# Recognizing a helical face of a Penicillium hydrolase-domain protein

A methionine projecting from a helix lay at the center of the site, with a lysine, a glutamate and a glutamine on the same helix and a strand running alongside. The target was an AB hydrolase-1 domain-containing protein from Penicillium, and the binder was a 114-residue nanobody. All structures and binding effects here were model predictions, and experiments might show otherwise.

Target sequence: MTQPPSLYPNEVLTTIAEYPTLYNFQPSTTNSTKPLIICIPGSIHLARIFYGHTPQNFLTHHLNGRGFNVLSISYPIESTPPTMPPTAPHFRIKDWGLQAATTAKMVIEQHALPASVILVGWSMGGRVLVPFTTSARDLGLHVELFISFAGTPGISGIRPNRYTGKGGGDGTFE

Starting nanobody: QVQLVESGGGLVQAEGSLRLSCLVSGDISGIVMLGWYRQAPGKQREFVARIYVGDIIDYADSVRGRFTISKDNSKKTLYLQMGSLQPEDTAVYYCRLLTRDDYWGQGTQVTVSS

Computed backbone of the complex, before any changes:
């Protein structure tokens, strides 16, 4: 029996759409009618790159300050020490889209949020757009906007695996 | 065809207990949430308890500690164990299944007498 993983604040590890799912929901500090921002990482990172252990240095903190609720969703990916099981051989981009959209629907219902979302994809995470949008539409969610950081810089406070921040190489998000 | 059939309602004395069941039938995929709601005479329907996908459970403050929601996936049945019942719990209780579609049962009457 493996020891349960140590989770970051506001993380939930569960099973959604038949796959292990690690997600983090950070509510806005103000009452917000803005779309829920949904952050999807690249193929080699947990979604922790968006919210970190110490939130002040991460995208989620800044978006919360702008009145957005933020949901960051990981798919099964090997990490050290293990938090998530490895990606299953049958896990495909459409499964990722369904997992993410189902998680978003659940969070929207749980927190009585508007059914409007903005999808943010880091690197390979941008490939989730079509399957996410398809599943989201089926679940009554409206995707207002998609923002892709494909091939573009790391996030402050996390060492990007193969990308560096634009504007200096210090890993700051731009 | 998705159908939700509640059962287990009835008349019970204050401080009594009831167990509601909701049998879910039909071809079901993409479950987001299963839950119990209730509507008392002259009031709007209100949330009671729900299980989200991933087995995350939520209760209304008015029932926390007294009611327990559970499910049996093999029997396709959602349960609500209601304890320490009070006259204020008198209502029609509805089962809800949320997928891409929002399904409601016909309801079962619970009446709590003093």
């Amino acid at each position: 029996m493996t020891q349960p993983p140590s989770l970051y604040p506001n993380e939930v590890l569960t099973t959604i759409a038949e796959y292990p799912t690690l997600y983090n929901f950070q509510p806005s500090t103000t009452n917000s009618t803005k779309p829920l921002i949904i952050c999807i990482p690249g193929s080699i990172h947990l979604a922790r790159i968006f919210y970190g252990h110490t939130p002040q240095n991460f995208l989620t903190h800044h978006l919360n300050g702008r009145g957005f609720n933020v949901l960051s969703i990981s798919y099964p990916i090997e990490s050290t020490p293990p938090t998530m099981p490895p990606t299953a051989p049958h896990f495909r981009i459409k499964d990722w889209g369904l997992q993410a959209a189902t998680t978003a629907k659940m969070v929207i219902e749980q927190h009585a949020l508007p059914a409007s979302v903005i999808l943010v994809g880091w690197s390979m995470g941008g490939r989730v757009l079509v399957p996410f949008t398809t599943s989201a539409r089926d679940l009554g969610l409206h995707v207002e906007l998609f923002i892709s950081f494909a091939g573009t810089p790391g996030i402050s406070g996390i060492r990007p695996n193969r990308y560096t921040g634009k504007g200096g190489g210090d890993g700051t998000f731009e | 065809q998705v159908q939700l059939v509640e059962s287990g309602g009835g008349l019970v004395q204050a401080e009594g207990s009831l167990r509601l069941s909701c049998l879910v039938s039909g071809d079901i995929s993409g479950i987001v949430m299963l839950g119990w709601y209730r509507q008392a005479p002259g009031k709007q329907r209100e949330f009671v308890a729900r299980i989200y996908v991933g087995d995350i459970i939520d209760y209304a403050d008015s029932v926390r500690g007294r009611f327990t929601i559970s499910k049996d996936n093999s029997k396709k049945t959602l349960y609500l164990q209601m304890g320490s019942l009070q006259p204020e719990d008198t209502a029609v209780y509805y089962c809800r299944l949320l997928t891409r579609d929002d399904y409601w049962g016909q309801g079962t009457q619970v009446t709590v007498s003093s």

Numbering ran sequentially along each chain, following no antibody scheme. At the start, the target's Met106 was surrounded by the binder's Val32 from CDR1 and Tyr52, Val53 and Ile56 from CDR2. In CDR3, Arg96 formed a salt bridge with target Glu109. Each trial made substitutions in the parent, the best nanobody up to that point.

## The central helix and the CDR3 rim

Trial 1 made Tyr52Arg, replacing a ring that rested against target Met106 and Gln110 and hydrogen-bonded to the Gln110 backbone. All told, the variant was predicted to bind far more weakly. It had no reliable placement, perhaps because a flexible, charged side chain made a poor cover for methionine.

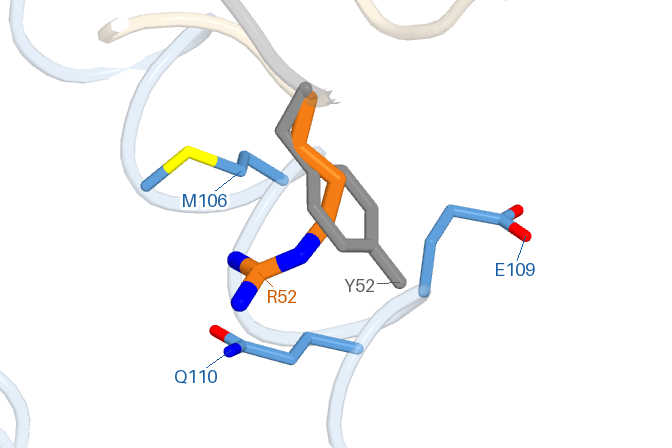
Tyr52Arg laid onto the parent's pose, with the old side chain gray, the new one orange, and target Met106, Glu109 and Gln110 blue. Throughout, dashed lines are the polar contacts of just the one model drawn; only those that persist from model to model count as bonds in the text.

Trial 2, Thr99Asp, changed a residue that only grazed target Leu139. The substitution was expected to weaken binding. The new contacts were uncertain, but a carboxylate may have been unwelcome near that leucine and its acidic neighbor, Asp138.

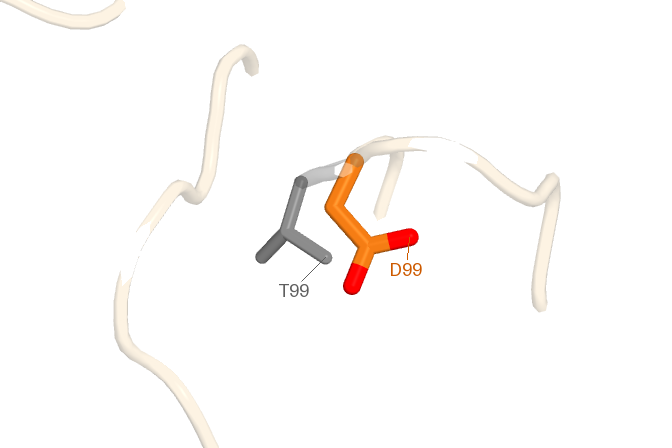
Thr99Asp, with no target residue close enough to be drawn.

Trial 3 paired Val53Ile with Arg100Lys. The valine lay against target Ile16 and Met106, while the arginine brushed target Asp138 and Leu139. The computed outcome was a greatly destabilized complex. No dependable pose emerged to explain why two conservative changes cost so much.

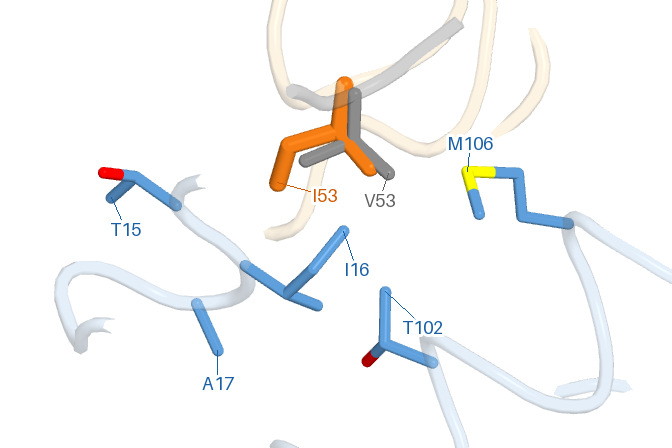
Val53Ile among target Thr15, Ile16, Ala17, Thr102 and Met106.

Trial 4 combined Ile31Leu, Tyr52Ser, Gly54Ala and Arg100His. Ile31 had no lasting contact, Tyr52 covered the central helix, Gly54 hydrogen-bonded through its backbone to target Thr14 and Thr15, and Arg100 sat at the rim. Overall, the variant was modelled as binding much more weakly. Its position was unresolved, and either losing the ring or crowding the strand could have contributed.

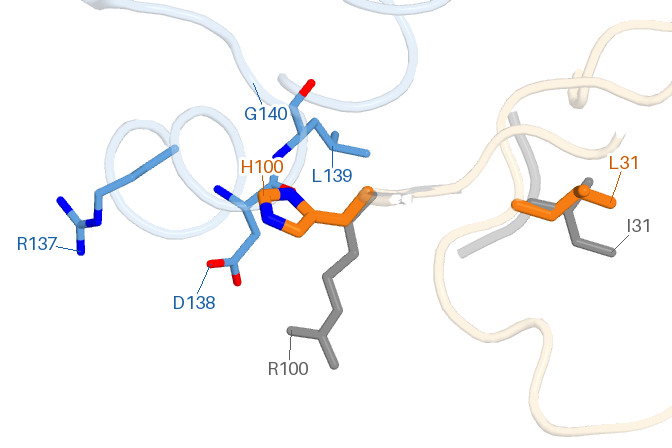
Arg100His and Ile31Leu laid onto the parent's pose, with target Arg137, Asp138, Leu139 and Gly140.

Trial 5 made Arg100Lys alone, at the glancing contact with target Asp138 and Leu139. It was expected to leave binding about as it was, and the parent was retained. Lysine kept both the charge and the light contacts. This suggested that the loss in trial 3 involved Val53Ile, at least in that background.

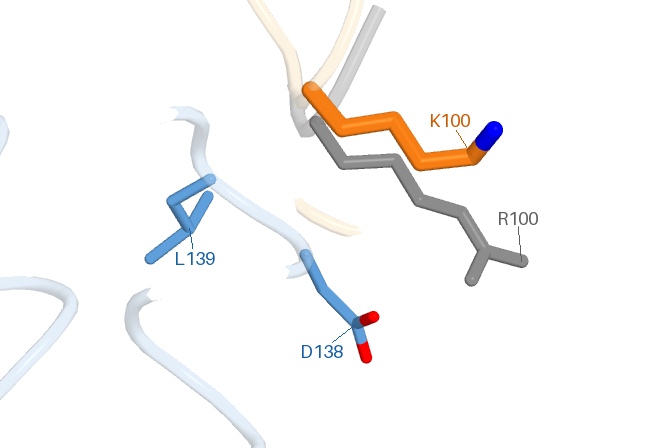
Arg100Lys beside target Asp138 and Leu139.

## The three loops around the methionine

Trial 6 introduced Ile31Arg, Gly54Gln, Leu98Val and Arg100His. Binder Leu98 leaned on target Lys105 and Glu109, Gly54 met the strand, and the other two touched little or nothing. Together, the substitutions sharply destabilized the predicted complex. No clear arrangement was found; added bulk at the strand and shorter reach toward the helix were both plausible causes.

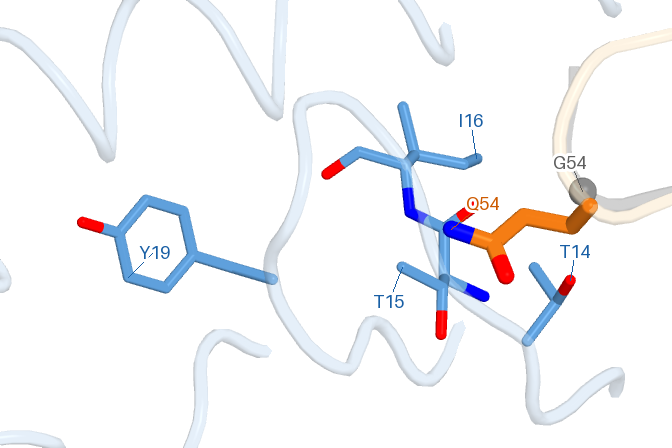
Gly54Gln laid onto the parent's pose, near target Thr14, Thr15, Ile16 and Tyr19.

Trial 7, Arg50Gln with Arg100Phe, replaced arginines that lightly touched the target, the first at Glu109 and Gln110 and the second at Asp138 and Leu139. In sum, predicted binding was far weaker. The variant could not be placed with confidence. Each substitution removed a positive charge near an acidic target residue, which may have reduced attraction.

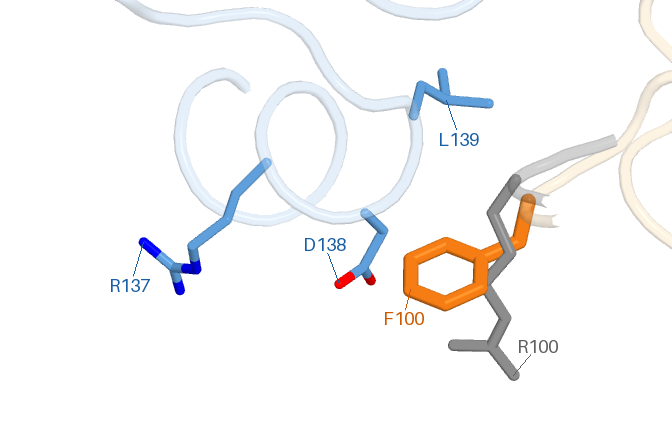
Arg100Phe laid onto the parent's pose, beside target Arg137, Asp138 and Leu139.

Trial 8 made Ile31Leu, at a position without persistent target contact. The change was expected to weaken binding. The pose became uncertain and contacts offered no explanation, although different branching might have altered the shape of CDR1.

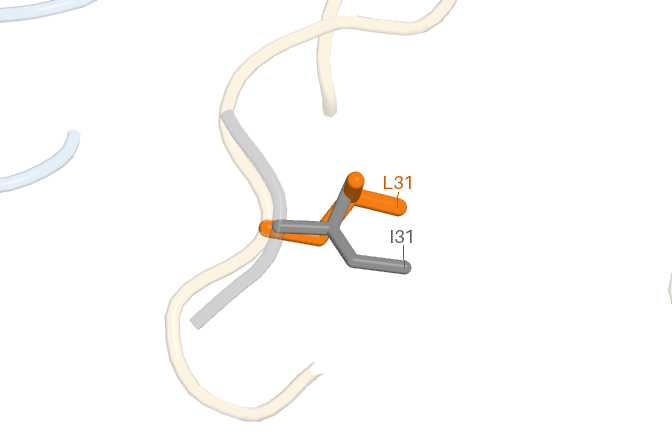
Ile31Leu, with no target residue near enough to show.

Trial 9 joined Tyr52Leu, Leu98Gln, Thr99Leu and Arg100Asp. The first two positions lay against the central helix, and the last two skimmed the rim around target Leu139. The modelled result was a much less stable complex. Its geometry was undefined, and any harm from poorer helix packing could not be separated from that of an acid near target Asp138.

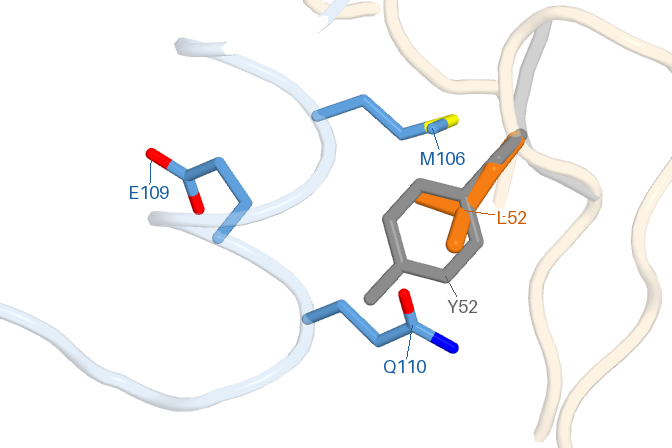
Tyr52Leu laid onto the parent's pose, facing target Met106, Glu109 and Gln110.

Trial 10 combined Gly30Ile, Val53Ile, Thr99Ser and Arg100Lys. Gly30 had no regular partner, Val53 touched target Ile16 and Met106, and the CDR3 pair skimmed the rim. All told, the variant was predicted to bind far more strongly, and it became the parent.

Ile30 now reached the target's Leu98, and Ile53 lay against target Thr102. The backbones of Ser99 and Lys100 hydrogen-bonded to target Lys105, and Lys100 settled against target Asp138, Leu139 and Gly140. Tyr52 lost its hydrogen bond to the target. Since Val53Ile and Arg100Lys had fared badly as a pair, the gain required Gly30Ile, Thr99Ser or both, possibly through added nonpolar contact and a reseating of the loops.

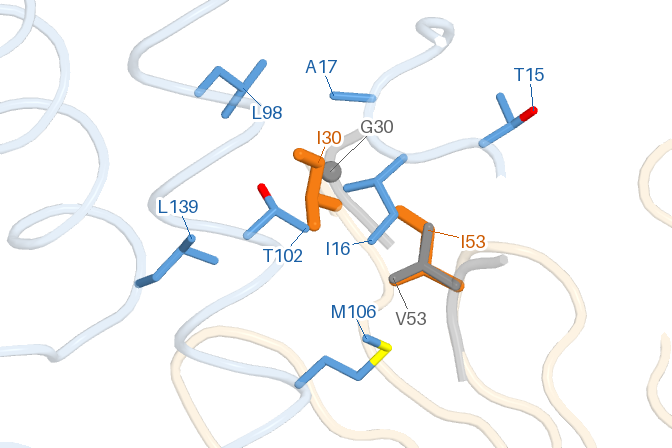
Val53Ile and Gly30Ile, with target residues including Ile16, Leu98, Thr102 and Met106.

## The strand edge and the neighboring helix

Trial 11, Gly54Phe, changed the residue whose backbone still bonded to target Thr14. It was expected to weaken binding severely. No convincing pose remained, probably because such a close approach to the strand left little room for a side chain.

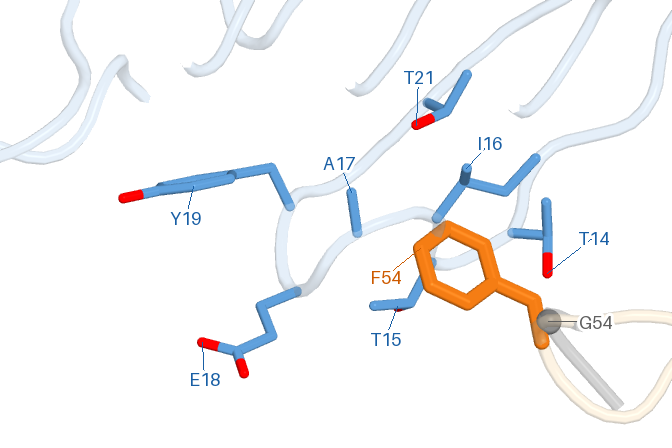
Gly54Phe laid onto the parent's pose, with target residues including Thr14, Thr15, Ile16 and Tyr19.

Trial 12 made Ile30Trp, Tyr52Leu, Gly54Ser and Lys100Leu. These positions met, respectively, the target's Leu98, its central helix around Met106, its Thr14, and its Lys105 and rim. The predicted outcome was a large loss of stability. With several contacts changed and no trustworthy pose, no single cause could be assigned.

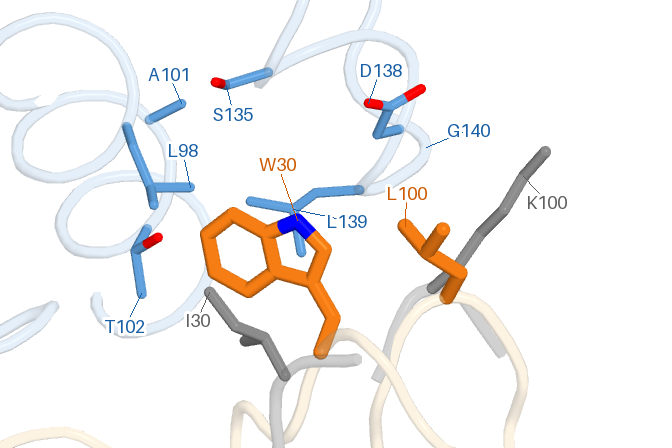
Lys100Leu and Ile30Trp laid onto the parent's pose, with target residues including Leu98, Thr102, Asp138 and Leu139.

Trial 13 paired Val32Ile with Tyr52Ile. The valine touched target Lys105 and Met106, and the tyrosine spanned target Met106, Glu109 and Gln110. Altogether, the variant was computed to bind much more weakly. Its contacts were unresolved, though a larger residue on one side of the methionine and a missing ring on another may have spoiled the fit.

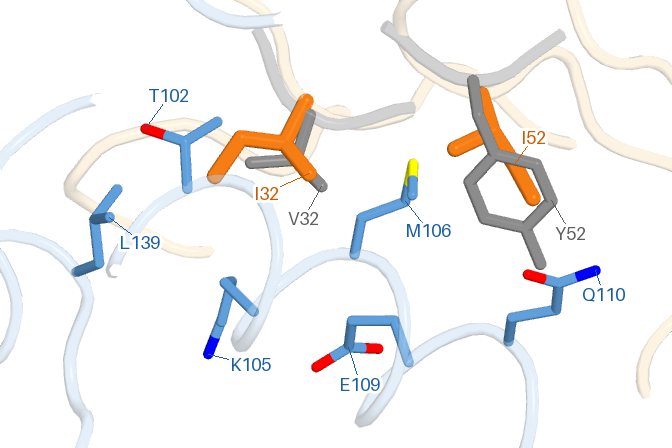
Val32Ile and Tyr52Ile, with target residues including Lys105, Met106, Glu109 and Gln110.

## The two ends of the central helix

Trial 14 introduced Ser29Tyr and Asp58Glu, where neither old residue had a steady contact. The pair was expected to improve binding and was carried forward. Tyr29 brushed target Leu98, Glu58 hydrogen-bonded to target Gln110, and Ile53 gained contact with target Met106. Glutamate's extra methylene plausibly supplied the reach for that bond, but neither substitution was tested alone.

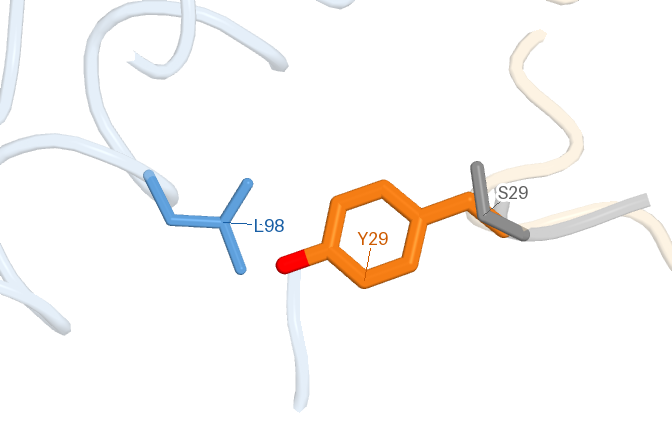
Ser29Tyr near target Leu98.

Trial 15 combined Arg50Leu, Ile56Val, Leu98Phe and Ser99Arg. Arg50 grazed target Glu109, Ile56 touched target Met106, binder Leu98 lay on target Lys105 and Glu109, and the Ser99 backbone bonded to that lysine. The set strongly destabilized the modelled complex. No firm pose was obtained, leaving both lost charge and altered packing as candidates.

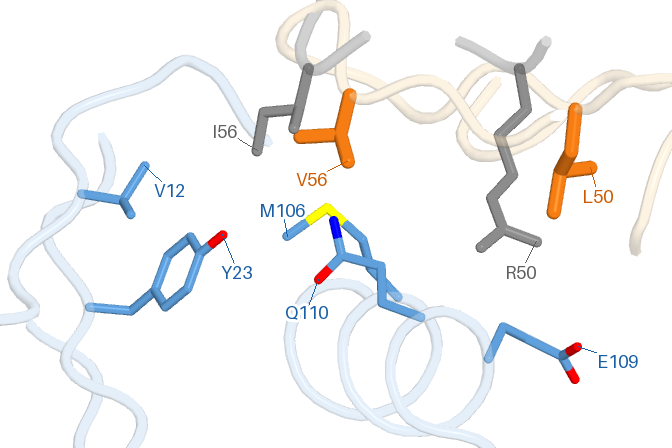
Ile56Val and Arg50Leu, with target Val12, Tyr23, Met106, Glu109 and Gln110.

Trial 16, Tyr52Phe, removed the hydroxyl from the ring covering target Met106, Glu109 and Gln110. On the whole, the variant was predicted to bind more strongly, and it became the parent. The ring kept those contacts, while binder Arg50 gained a salt bridge to target Glu109 and a hydrogen bond to the Gln110 backbone. The ring thus appeared to be the useful part, and removing the hydroxyl may have let the arginine approach.

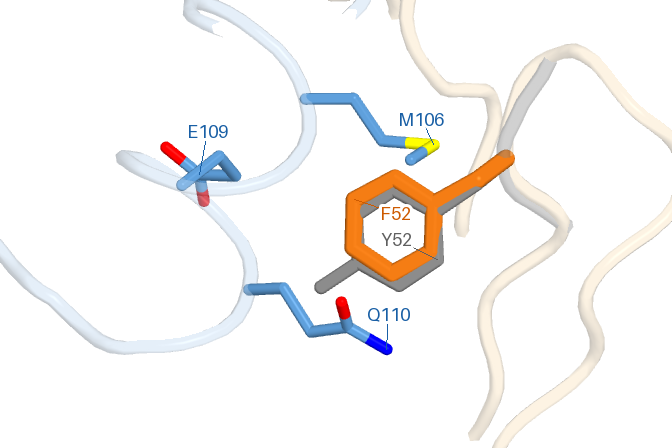
Tyr52Phe against target Met106, Glu109 and Gln110.

Trial 17 made Arg50Leu, replacing the arginine that bonded to target Glu109 and Gln110. The substitution was expected to weaken binding greatly. The variant had no well-defined pose, most likely because leucine could supply neither the charge nor the hydrogen bond.

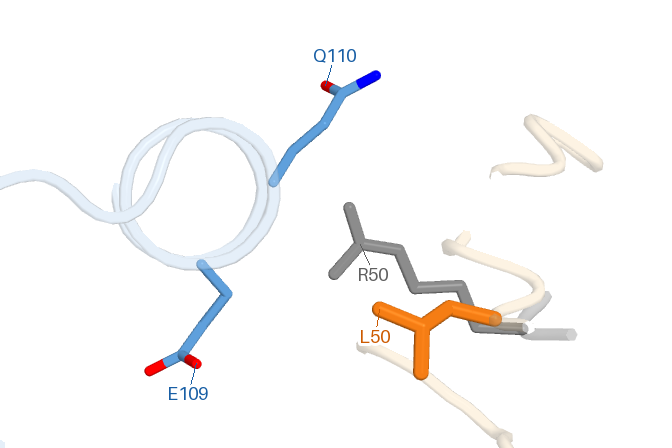
Arg50Leu beside target Glu109 and Gln110.

## The interface as a whole

The best design came from trial 16 and was predicted to bind far more strongly than the start. It carried Ser29Tyr, Gly30Ile, Tyr52Phe, Val53Ile, Asp58Glu, Thr99Ser and Arg100Lys.

Final nanobody: QVQLVESGGGLVQAEGSLRLSCLVSGDIYIIVMLGWYRQAPGKQREFVARIFIGDIIEYADSVRGRFTISKDNSKKTLYLQMGSLQPEDTAVYYCRLLSKDDYWGQGTQVTVSS

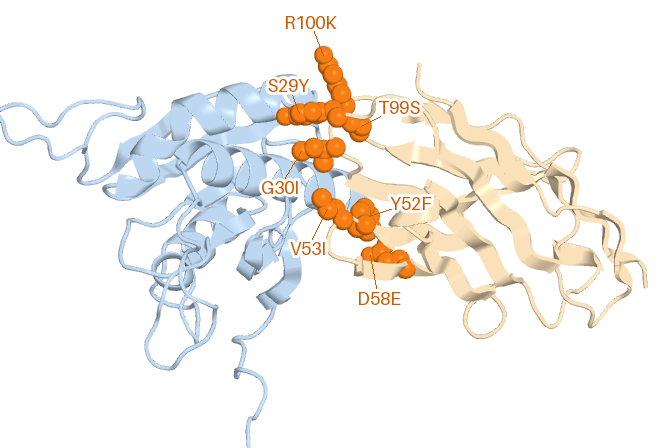
The final complex, with the target pale blue, the binder pale orange and the side chains that differ from the start as orange spheres.

The predictions favored a nonpolar collar around target Met106, built from binder Val32, Phe52, Ile53 and Ile56, with an aromatic ring at position 52. Binder Ile30 and Leu98 extended this packing along the helix. Polar partners completed the fit: Arg50 and Arg96 for target Glu109, and Glu58 for target Gln110. At the margins, the favored design kept Gly54 against the strand and laid Tyr29 and Lys100 against target Asp138 and Leu139, with the Lys100 backbone bonded to target Lys105.

Single substitutions in the binder argued against arginine at 52, leucine at 50 or 31, a bulky residue at 54 and an acid at 99. The predicted preference at position 53 depended on its surroundings, since isoleucine there belonged to both a large loss and a large gain.